# Exploring a minibinder for a CopZ zinc binding domain

Our target was a bacterial CopZ zinc binding domain-containing protein.

Target sequence: MKTFKNCTCCKSPWLTREDFLNDTSVELIGYQVNFSYLELGYFLFNHLDCESTIAIPADRFRDFYEGPVFSQRLTGTEFCQGLCKDFNQLDPCDRKCECAYVREIMQVIRTWPKSMQRLAQAAQG

Starting minibinder: QKINPFSYRRYMEILVDILDDLGVENAEDVIKSLKEAKPKSFEEFVKEAEKAAKKFGIDAKKIEKSLPNLFQNIKLLQ

Structure prediction before any mutation:
């Protein structure tokens, strides 16, 4: 059976990307950038059920963003906030930078509607 | 910025997923070697990953290209 992802730790499968994102045990925690090839970076997730970490190519979510993509490299300049240098950073980037679209994709993933129990729990916390 | 001991497990799990995504046949051997080495920082993690890849005959150049500049971005995690 071909799946979107299997947890390499506990072997739990997710048949589709939506199954993965809907799962209340899956939580976006970071982004491992590849500054040479931005499409080769990985989004990082907690798998809470087995207390493990899942990495999925960011390119698997490219369709979540349909806006402008910038060619400016601001990384390393005084105009860059440095968000992509910290893999734990989830905030959007408001600069017209080559990396900004990835961080917009992260907002879609980060705010993905889960089960009502998960959403209610997050609202109480 | 240093990786504490609990972060080593996280990086090993990330590497397993990346190697699995790439279809690397010896991924489990690489991961076992890394777990036994117990790297204390991301720099040690990268060094041990390169050593393990060489030991098990994995083409490090193909893996380096597919890993998200893991070996070249190590200071971004410190």
């Amino acid at each position: 059976m071909k799946t979107f992802k299997n947890c390499t730790c506990c072997k739990s499968p997710w048949l589709t990307r939506e199954d993965f994102l809907n799962d209340t045990s899956v939580e976006l925690i970071g982004y491992q950038v590849n500054f040479s090839y931005l499409e080769l970076g990985y989004f990082l997730f907690n798998h809470l059920d087995c207390e493990s970490t899942i990495a999925i190519p960011a390119d698997r979510f490219r369709d979540f963003y349909e806006g402008p993509v910038f060619s400016q490299r601001l990384t390393g300049t005084e105009f860059c906030q440095g968000l992509c240098k910290d893999f734990n950073q989830l905030d959007p980037c408001d600069r017209k930078c080559e990396c900004a679209y990835v961080r917009e994709i992260m907002q879609v993933i980060r705010t993905w509607p889960k089960s009502m129990q998960r959403l209610a729990q997050a609202a109480q916390g | 910025q240093k990786i504490n001991p609990f972060s080593y497990r996280r990086y090993m799990e990330i590497l397993v997923d990346i190697l699995d995504d790439l279809g690397v046949e010896n991924a489990e051997d690489v991961i076992k070697s890394l777990k036994e080495a117990k790297p204390k920082s991301f720099e040690e993690f990268v060094k041990e990953a390169e050593k393990a890849a060489k030991k098990f005959g994995i083409d490090a150049k193909k893996i380096e290209k597919s890993l998200p500049n893991l070996f070249q971005n190590i200071k971004l995690l410190q």

Every structure and binding effect here came from computation, and none was measured.

## 1. E13N/S66L

We began with two binder substitutions. Glu13, on helix 1, lay against target Ser52 and Thr53, hydrogen bonding to the latter's side chain and backbone. Ser66, on helix 4, grazed target Leu40 and Tyr42. Predicted affinity showed no real departure from the starting design, which remained our working design.

Asn13 still touched Thr53 but lost the hydrogen bonds, and Leu66 only brushed target Asn34. A new bond from binder Arg9 to the backbone of target Cys50 may have compensated.

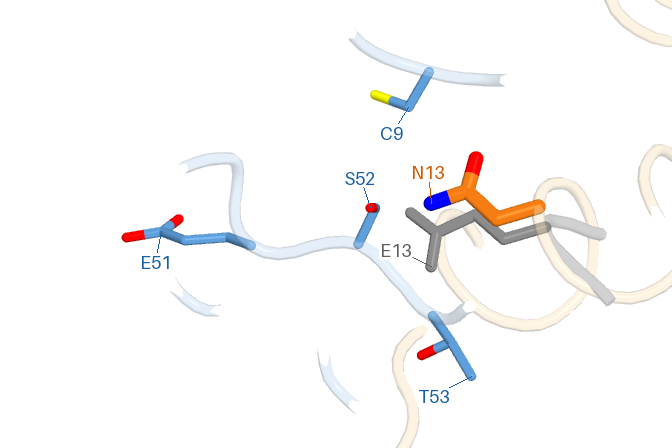
E13N near target Glu51, Ser52 and Thr53, with the old side chain gray, the new one orange and target residues blue. In every panel, a dashed line is a polar contact in that particular model; a bond that most other predictions lack is treated as absent in the text.

## 2. E13N

Next came E13N alone, replacing the same glutamate beside target Ser52 and Thr53. With it, the binder was predicted to hold the target about as firmly, so Glu13 stayed.

The shorter, neutral asparagine touched both residues and kept the bond to the Thr53 backbone. Apparently, neither glutamate's charge nor its bond to the threonine side chain was essential.

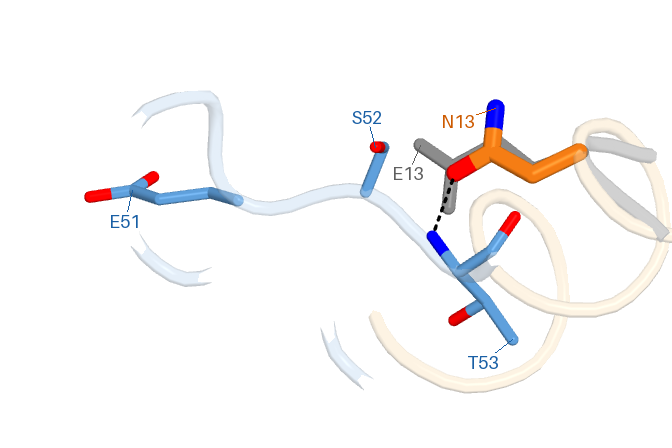
E13N beside target Glu51, Ser52 and Thr53.

## 3. F71Y

Binder Phe71, on helix 4, had no persistent contact with the target. We can flag F71Y as probably far tighter in the model, and it became the working design.

Tyr71 made no lasting contact either, but the pose shifted. Binder Ser66 now hydrogen bonded to target Tyr42, while binder Asn69 rested against that ring and bonded to the backbone of target Gln32. Binder Val16 left target Thr8, and binder Asp21 lost its bond to Tyr42. The added hydroxyl presumably acted indirectly, perhaps by changing how helix 4 sat.

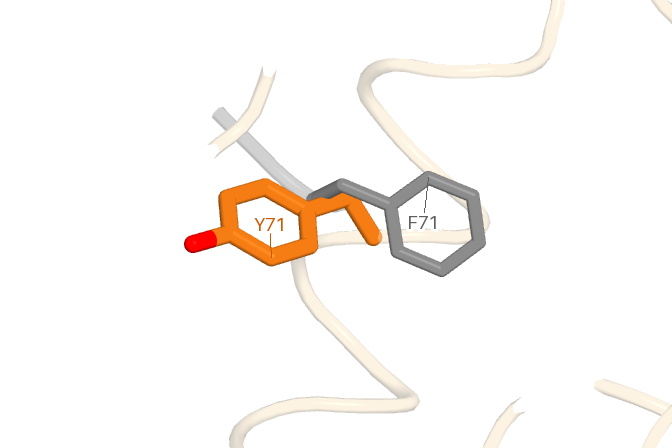
F71Y, with no target residue near enough to be drawn.

## 4. Y11F/K65R

Binder Tyr11, on helix 1, leaned on target Phe87. Binder Lys65, on helix 4, lay along target Tyr37 and Leu40, its backbone bonded to target Asn34. In the prediction, Y11F/K65R seemed strongly unfavorable to binding, and we kept neither substitution.

The pose moved, Phe11 lost steady contact, and Arg65 retained only Leu40. Other helix 4 contacts with target Gln32, Asn34 and Tyr42 also went. Either the missing hydroxyl or the bulkier guanidinium could have been responsible.

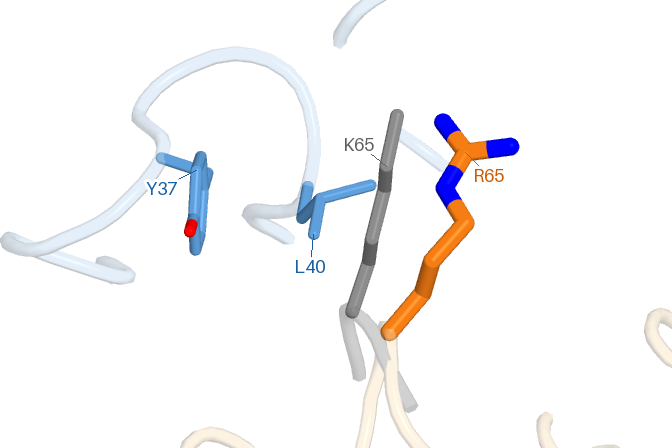
K65R beside target Tyr37 and Leu40.

## 5. K65N

This mutant changed only Lys65, the binder residue spanning target Tyr37 and Leu40. Given K65N, the model expected greatly diminished binding, so the lysine stayed.

Asn65 kept the backbone bond to target Asn34 but reached neither Tyr37 nor Leu40. Lysine's long methylene chain can cover nonpolar surface while its charge stays in water, and a short amide probably could not do that job.

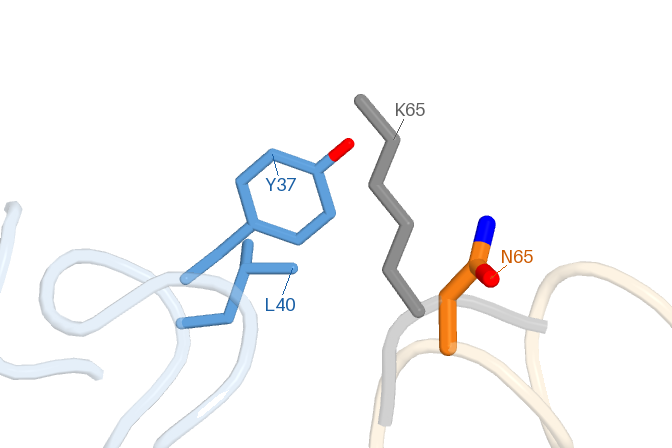
K65N beside target Tyr37 and Leu40.

## 6. E36D/S66L

Binder Glu36, on helix 2, had no regular partner on the target, while binder Ser66 now hydrogen bonded to target Tyr42. Predicted affinity for E36D/S66L was an improvement over the working design, and we carried both forward alongside F71Y.

Asp36 stayed out of contact, and Leu66 settled against target Leu40. Binder Ile14 gained target Gln32 and Ala55, and Val16 regained target Thr8, although binder Asn69 lost bonds to the target backbone. Leucine meeting leucine is an attractive explanation, but neither substitution was tested alone, and S66L had brought no evident gain in mutant 1, before the pose shifted.

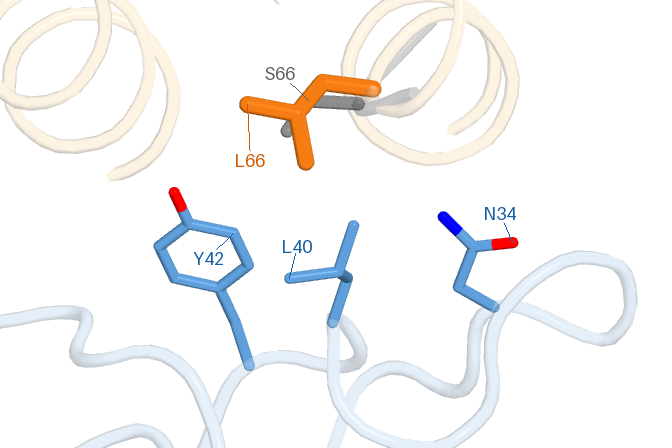
S66L among target Asn34, Leu40 and Tyr42.

## 7. I18V/L76I

Binder Ile18, on helix 1, rested against target Tyr42, and binder Leu76, on helix 4, against target Phe87. With I18V/L76I, the binder was predicted to hold on far less firmly, and the pair was dropped.

Both new residues kept their aromatic partners, but binder Ile14 lost target Gln32 and Ala55, and Val16 lost target Thr8. Small changes in hydrophobic shape may have unsettled helix 1, though this mutant could not separate their effects.

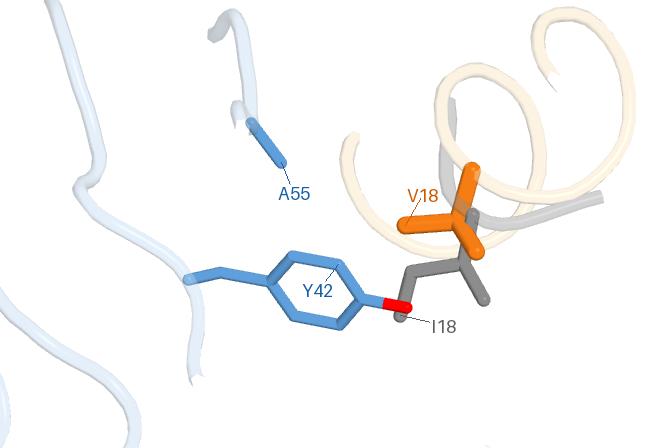
I18V beside target Tyr42 and Ala55.

## 8. E13N/Q72R

Here we replaced binder Glu13, still against target Ser52 and Thr53, and binder Gln72, which touched target Phe87 and bonded to the backbone of target Val33 from helix 4. E13N/Q72R was probably indistinguishable from the working design in computed binding, and was not adopted.

Asn13 and Arg72 preserved the bonds to the target backbone, and Arg72 traded Phe87 for target Gln32. Both positions seemed able to accommodate another polar side chain.

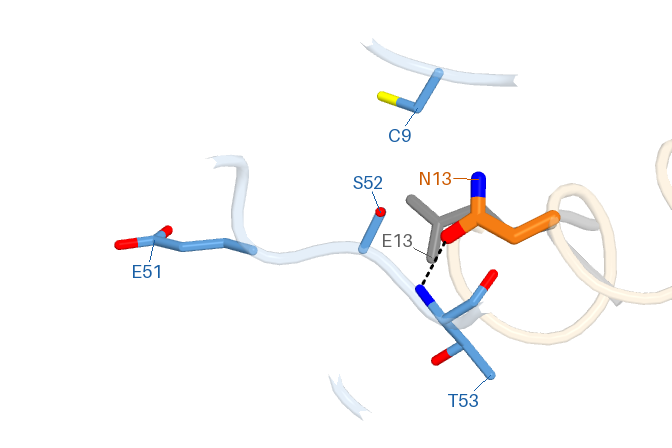
E13N near target Cys9, Glu51, Ser52 and Thr53.

## 9. Q72R

Then we took Q72R by itself, removing the glutamine that met target Val33 and Phe87. It seemed inconsequential for predicted binding, so Gln72 stayed.

This time Arg72 touched target Gln32 without the Val33 bond, and binder Asp21 slipped off target Pro57. The glutamine's particular contacts were apparently replaceable.

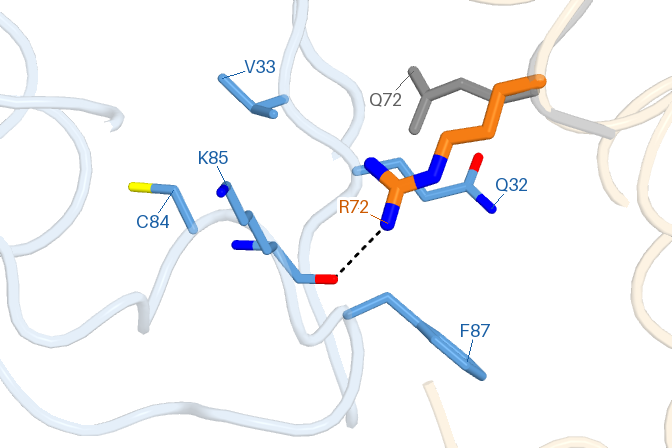
Q72R near target Gln32, Val33 and Phe87.

## 10. D17Q

Binder Asp17, on helix 1, formed a salt bridge with target Lys5, hydrogen bonded to target Thr8, and met target Ala55 through both packing and a bond to its backbone. Given D17Q, the model expected essentially unaltered binding, and we kept the aspartate.

Gln17 hydrogen bonded to Lys5 and to the target backbone at Thr53 and Ala55, while touching Thr8, Ile54 and Ala55. Binder Val16 and Asp20 left Thr8. An amide both donates and accepts hydrogen bonds, which may have offset the lost charge and neighboring contacts.

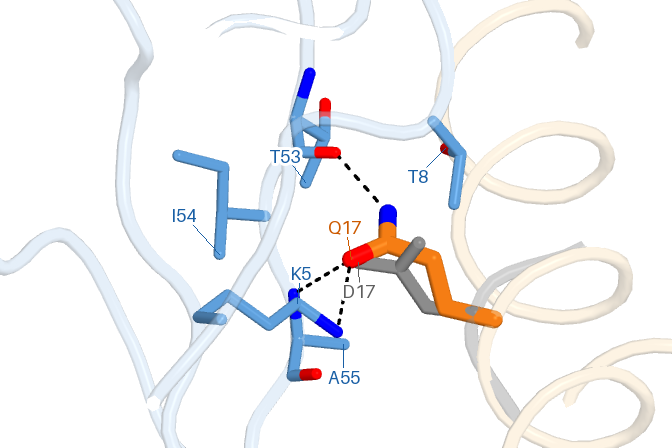
D17Q among target Lys5, Thr8, Thr53, Ile54 and Ala55.

## 11. Y11F/E13L

Both substitutions lay on binder helix 1, where Tyr11 touched target Phe87 and Glu13 bonded to target Thr53. Predicted affinity showed a steep decline from the working design, so we set this mutant aside.

Phe11 again lost steady contact as the pose shifted, and binder Lys65 lost its bond to target Asn34. Leu13 touched target Cys9 and Ser52, but its side chain could not hydrogen bond. The recurrence of Y11F cast suspicion on removing the hydroxyl, although the leucine may have contributed.

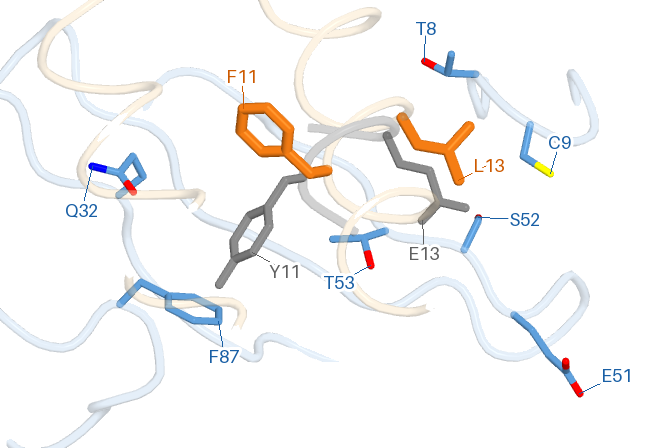
Y11F/E13L with target residues including Cys9, Ser52, Thr53 and Phe87.

## 12. I18V

We returned to binder Ile18, against target Tyr42, and changed it alone. With I18V, the modelled binder held the target much less firmly, and isoleucine stayed.

Val18 still touched Tyr42, but binder Ile14 again lost target Gln32 and Ala55, and binder Arg9 lost its bond to the backbone of target Glu51. Removing a single methylene was enough, probably because that bulk helped seat helix 1. It could also account for mutant 7, leaving the effect of L76I unknown.

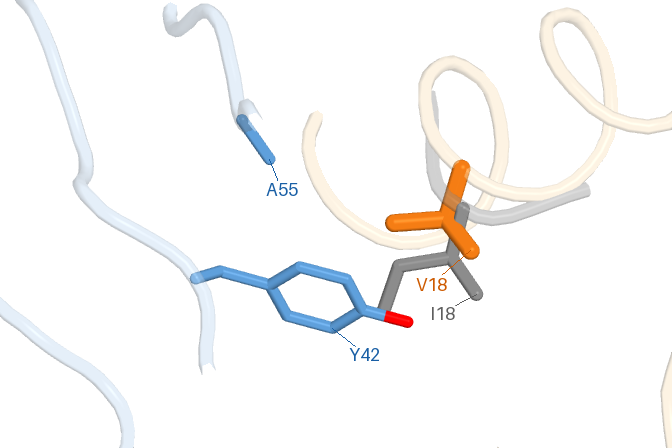
I18V on its own, near target Tyr42 and Ala55.

## 13. D21I

Binder Asp21, farther along helix 1, touched target Pro57 and by this stage had regained its hydrogen bond to target Tyr42. We can flag D21I as probably far looser in the prediction, and it was not kept.

The model could not place this mutant reliably, so we had no new contacts to read. Isoleucine cannot replace the carboxylate's hydrogen bond, and its branched bulk may have fitted poorly, but that remained conjecture.

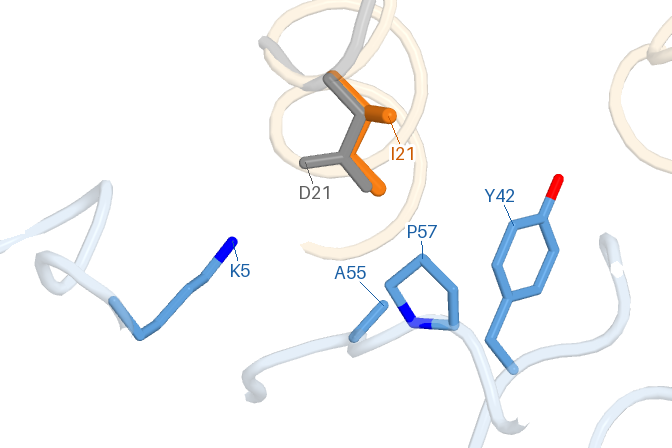
D21I near target Lys5, Tyr42, Ala55 and Pro57.

## 14. I3V/I18L

Binder Ile3 sat in a loop without lasting target contact, while binder Ile18 met target Tyr42. Together, I3V/I18L seemed highly unfavorable to predicted binding, and the working design stood.

Val3 remained uninvolved. Leu18 touched Tyr42 and target Ala55, but binder Ile14 and Asp17 both lost Ala55, and Ile14 exchanged target Gln32 for Tyr42. Since leucine matches isoleucine in size, branching may matter too, although I3V could not be ruled out.

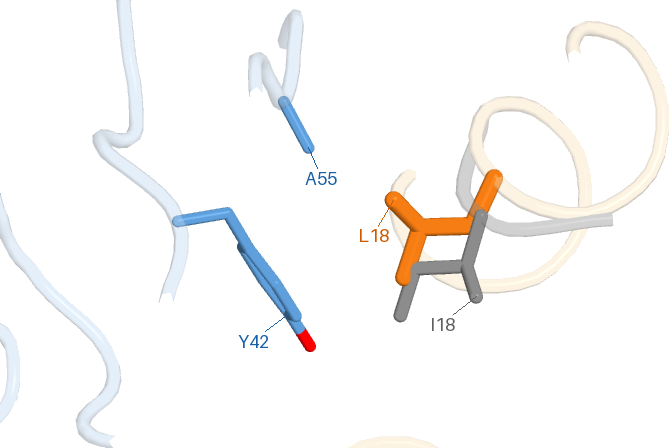
I18L beside target Tyr42 and Ala55.

## 15. R10Y/Y11Q

On binder helix 1, Arg10 lay against target Thr53 and Tyr11 against target Phe87. Given R10Y/Y11Q, the model expected sharply diminished binding, so neither went forward.

Tyr10 reached target Leu44 as well as Thr53, but Gln11 only skimmed Phe87, and binder Ile14 lost Thr53 and target Gln32. The new ring may have crowded Ile14, or the lost ring may have been needed beside Phe87. We could not tell these apart.

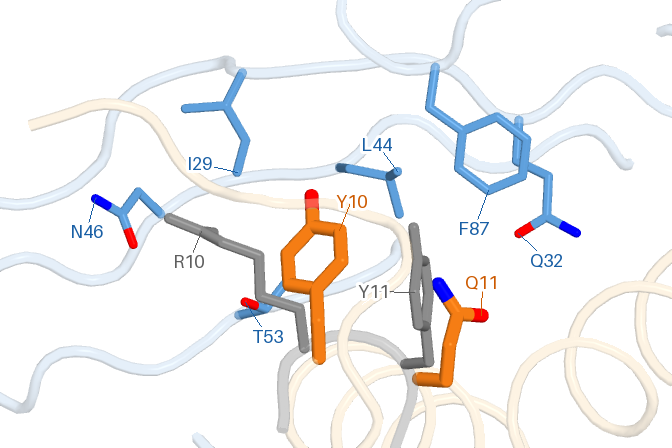
R10Y/Y11Q with target residues including Leu44, Thr53 and Phe87.

## 16. P68K

Binder Pro68, in helix 4, nestled against target Asn34. Predicted affinity for P68K fell far below that of the working design, and the proline stayed.

No trustworthy pose emerged, so contacts could not explain the drop. Proline constrains the backbone, and a flexible lysine may have altered the local shape that presented the neighboring residues to the target.

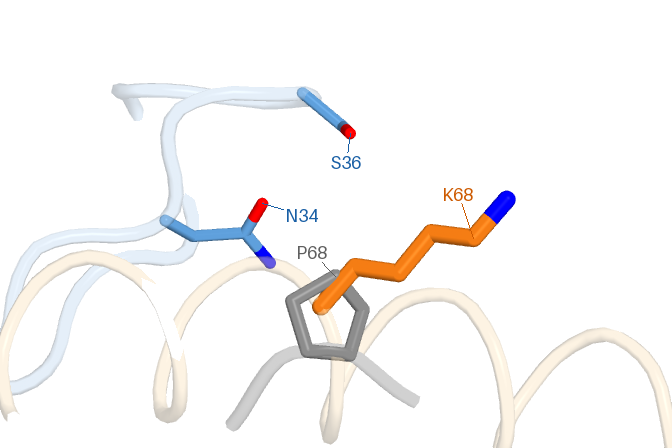
P68K, laid onto the earlier design's pose, near target Asn34 and Ser36.

## What the predictions favored

The best design was mutant 6, carrying E36D/S66L/F71Y. It was predicted to bind far better than the starting design, with a confidently modelled interface.

Final sequence: QKINPFSYRRYMEILVDILDDLGVENAEDVIKSLKDAKPKSFEEFVKEAEKAAKKFGIDAKKIEKLLPNLYQNIKLLQ

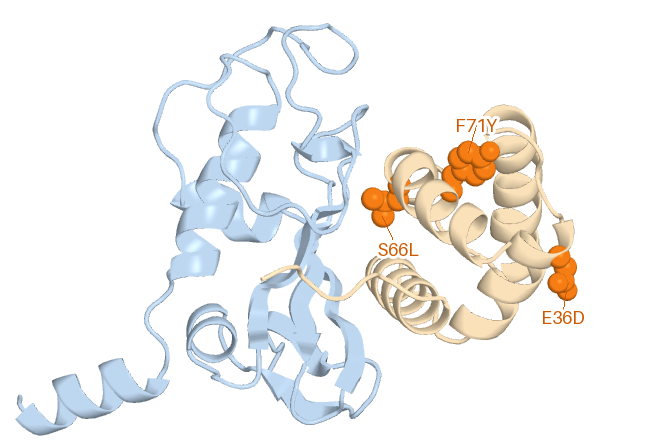
The final complex, with the target pale blue, the binder pale orange and the side chains that differ from the start as orange spheres.

So what did this target want? On binder helix 1, the predictions favored closely fitted hydrophobic residues: Ile18 against target Tyr42, and Ile14, never itself varied, against target Gln32, Leu44, Thr53 and Ala55. Around them, they favored hydrogen bonding side chains. Binder position 13 accepted glutamate or asparagine, and position 17 aspartate or glutamine, while Asp21 was best kept beside target Tyr42. Binder Tyr11 was also worth keeping beside target Phe87, although it was only ever changed in pairs.

On binder helix 4, they favored the long Lys65 across target Tyr37 and Leu40, the rigid Pro68 at target Asn34, and Tyr71 away from direct contact. Leu66 against target Leu40 was favored in company with binder Asp36, and position 72 took glutamine or arginine.

The predictions argued against shrinking binder Ile18, shortening Lys65 to asparagine, exchanging Asp21 for a branched hydrophobe, or replacing Pro68 with lysine. They also argued against assuming that a chemically conservative substitution would have a small effect.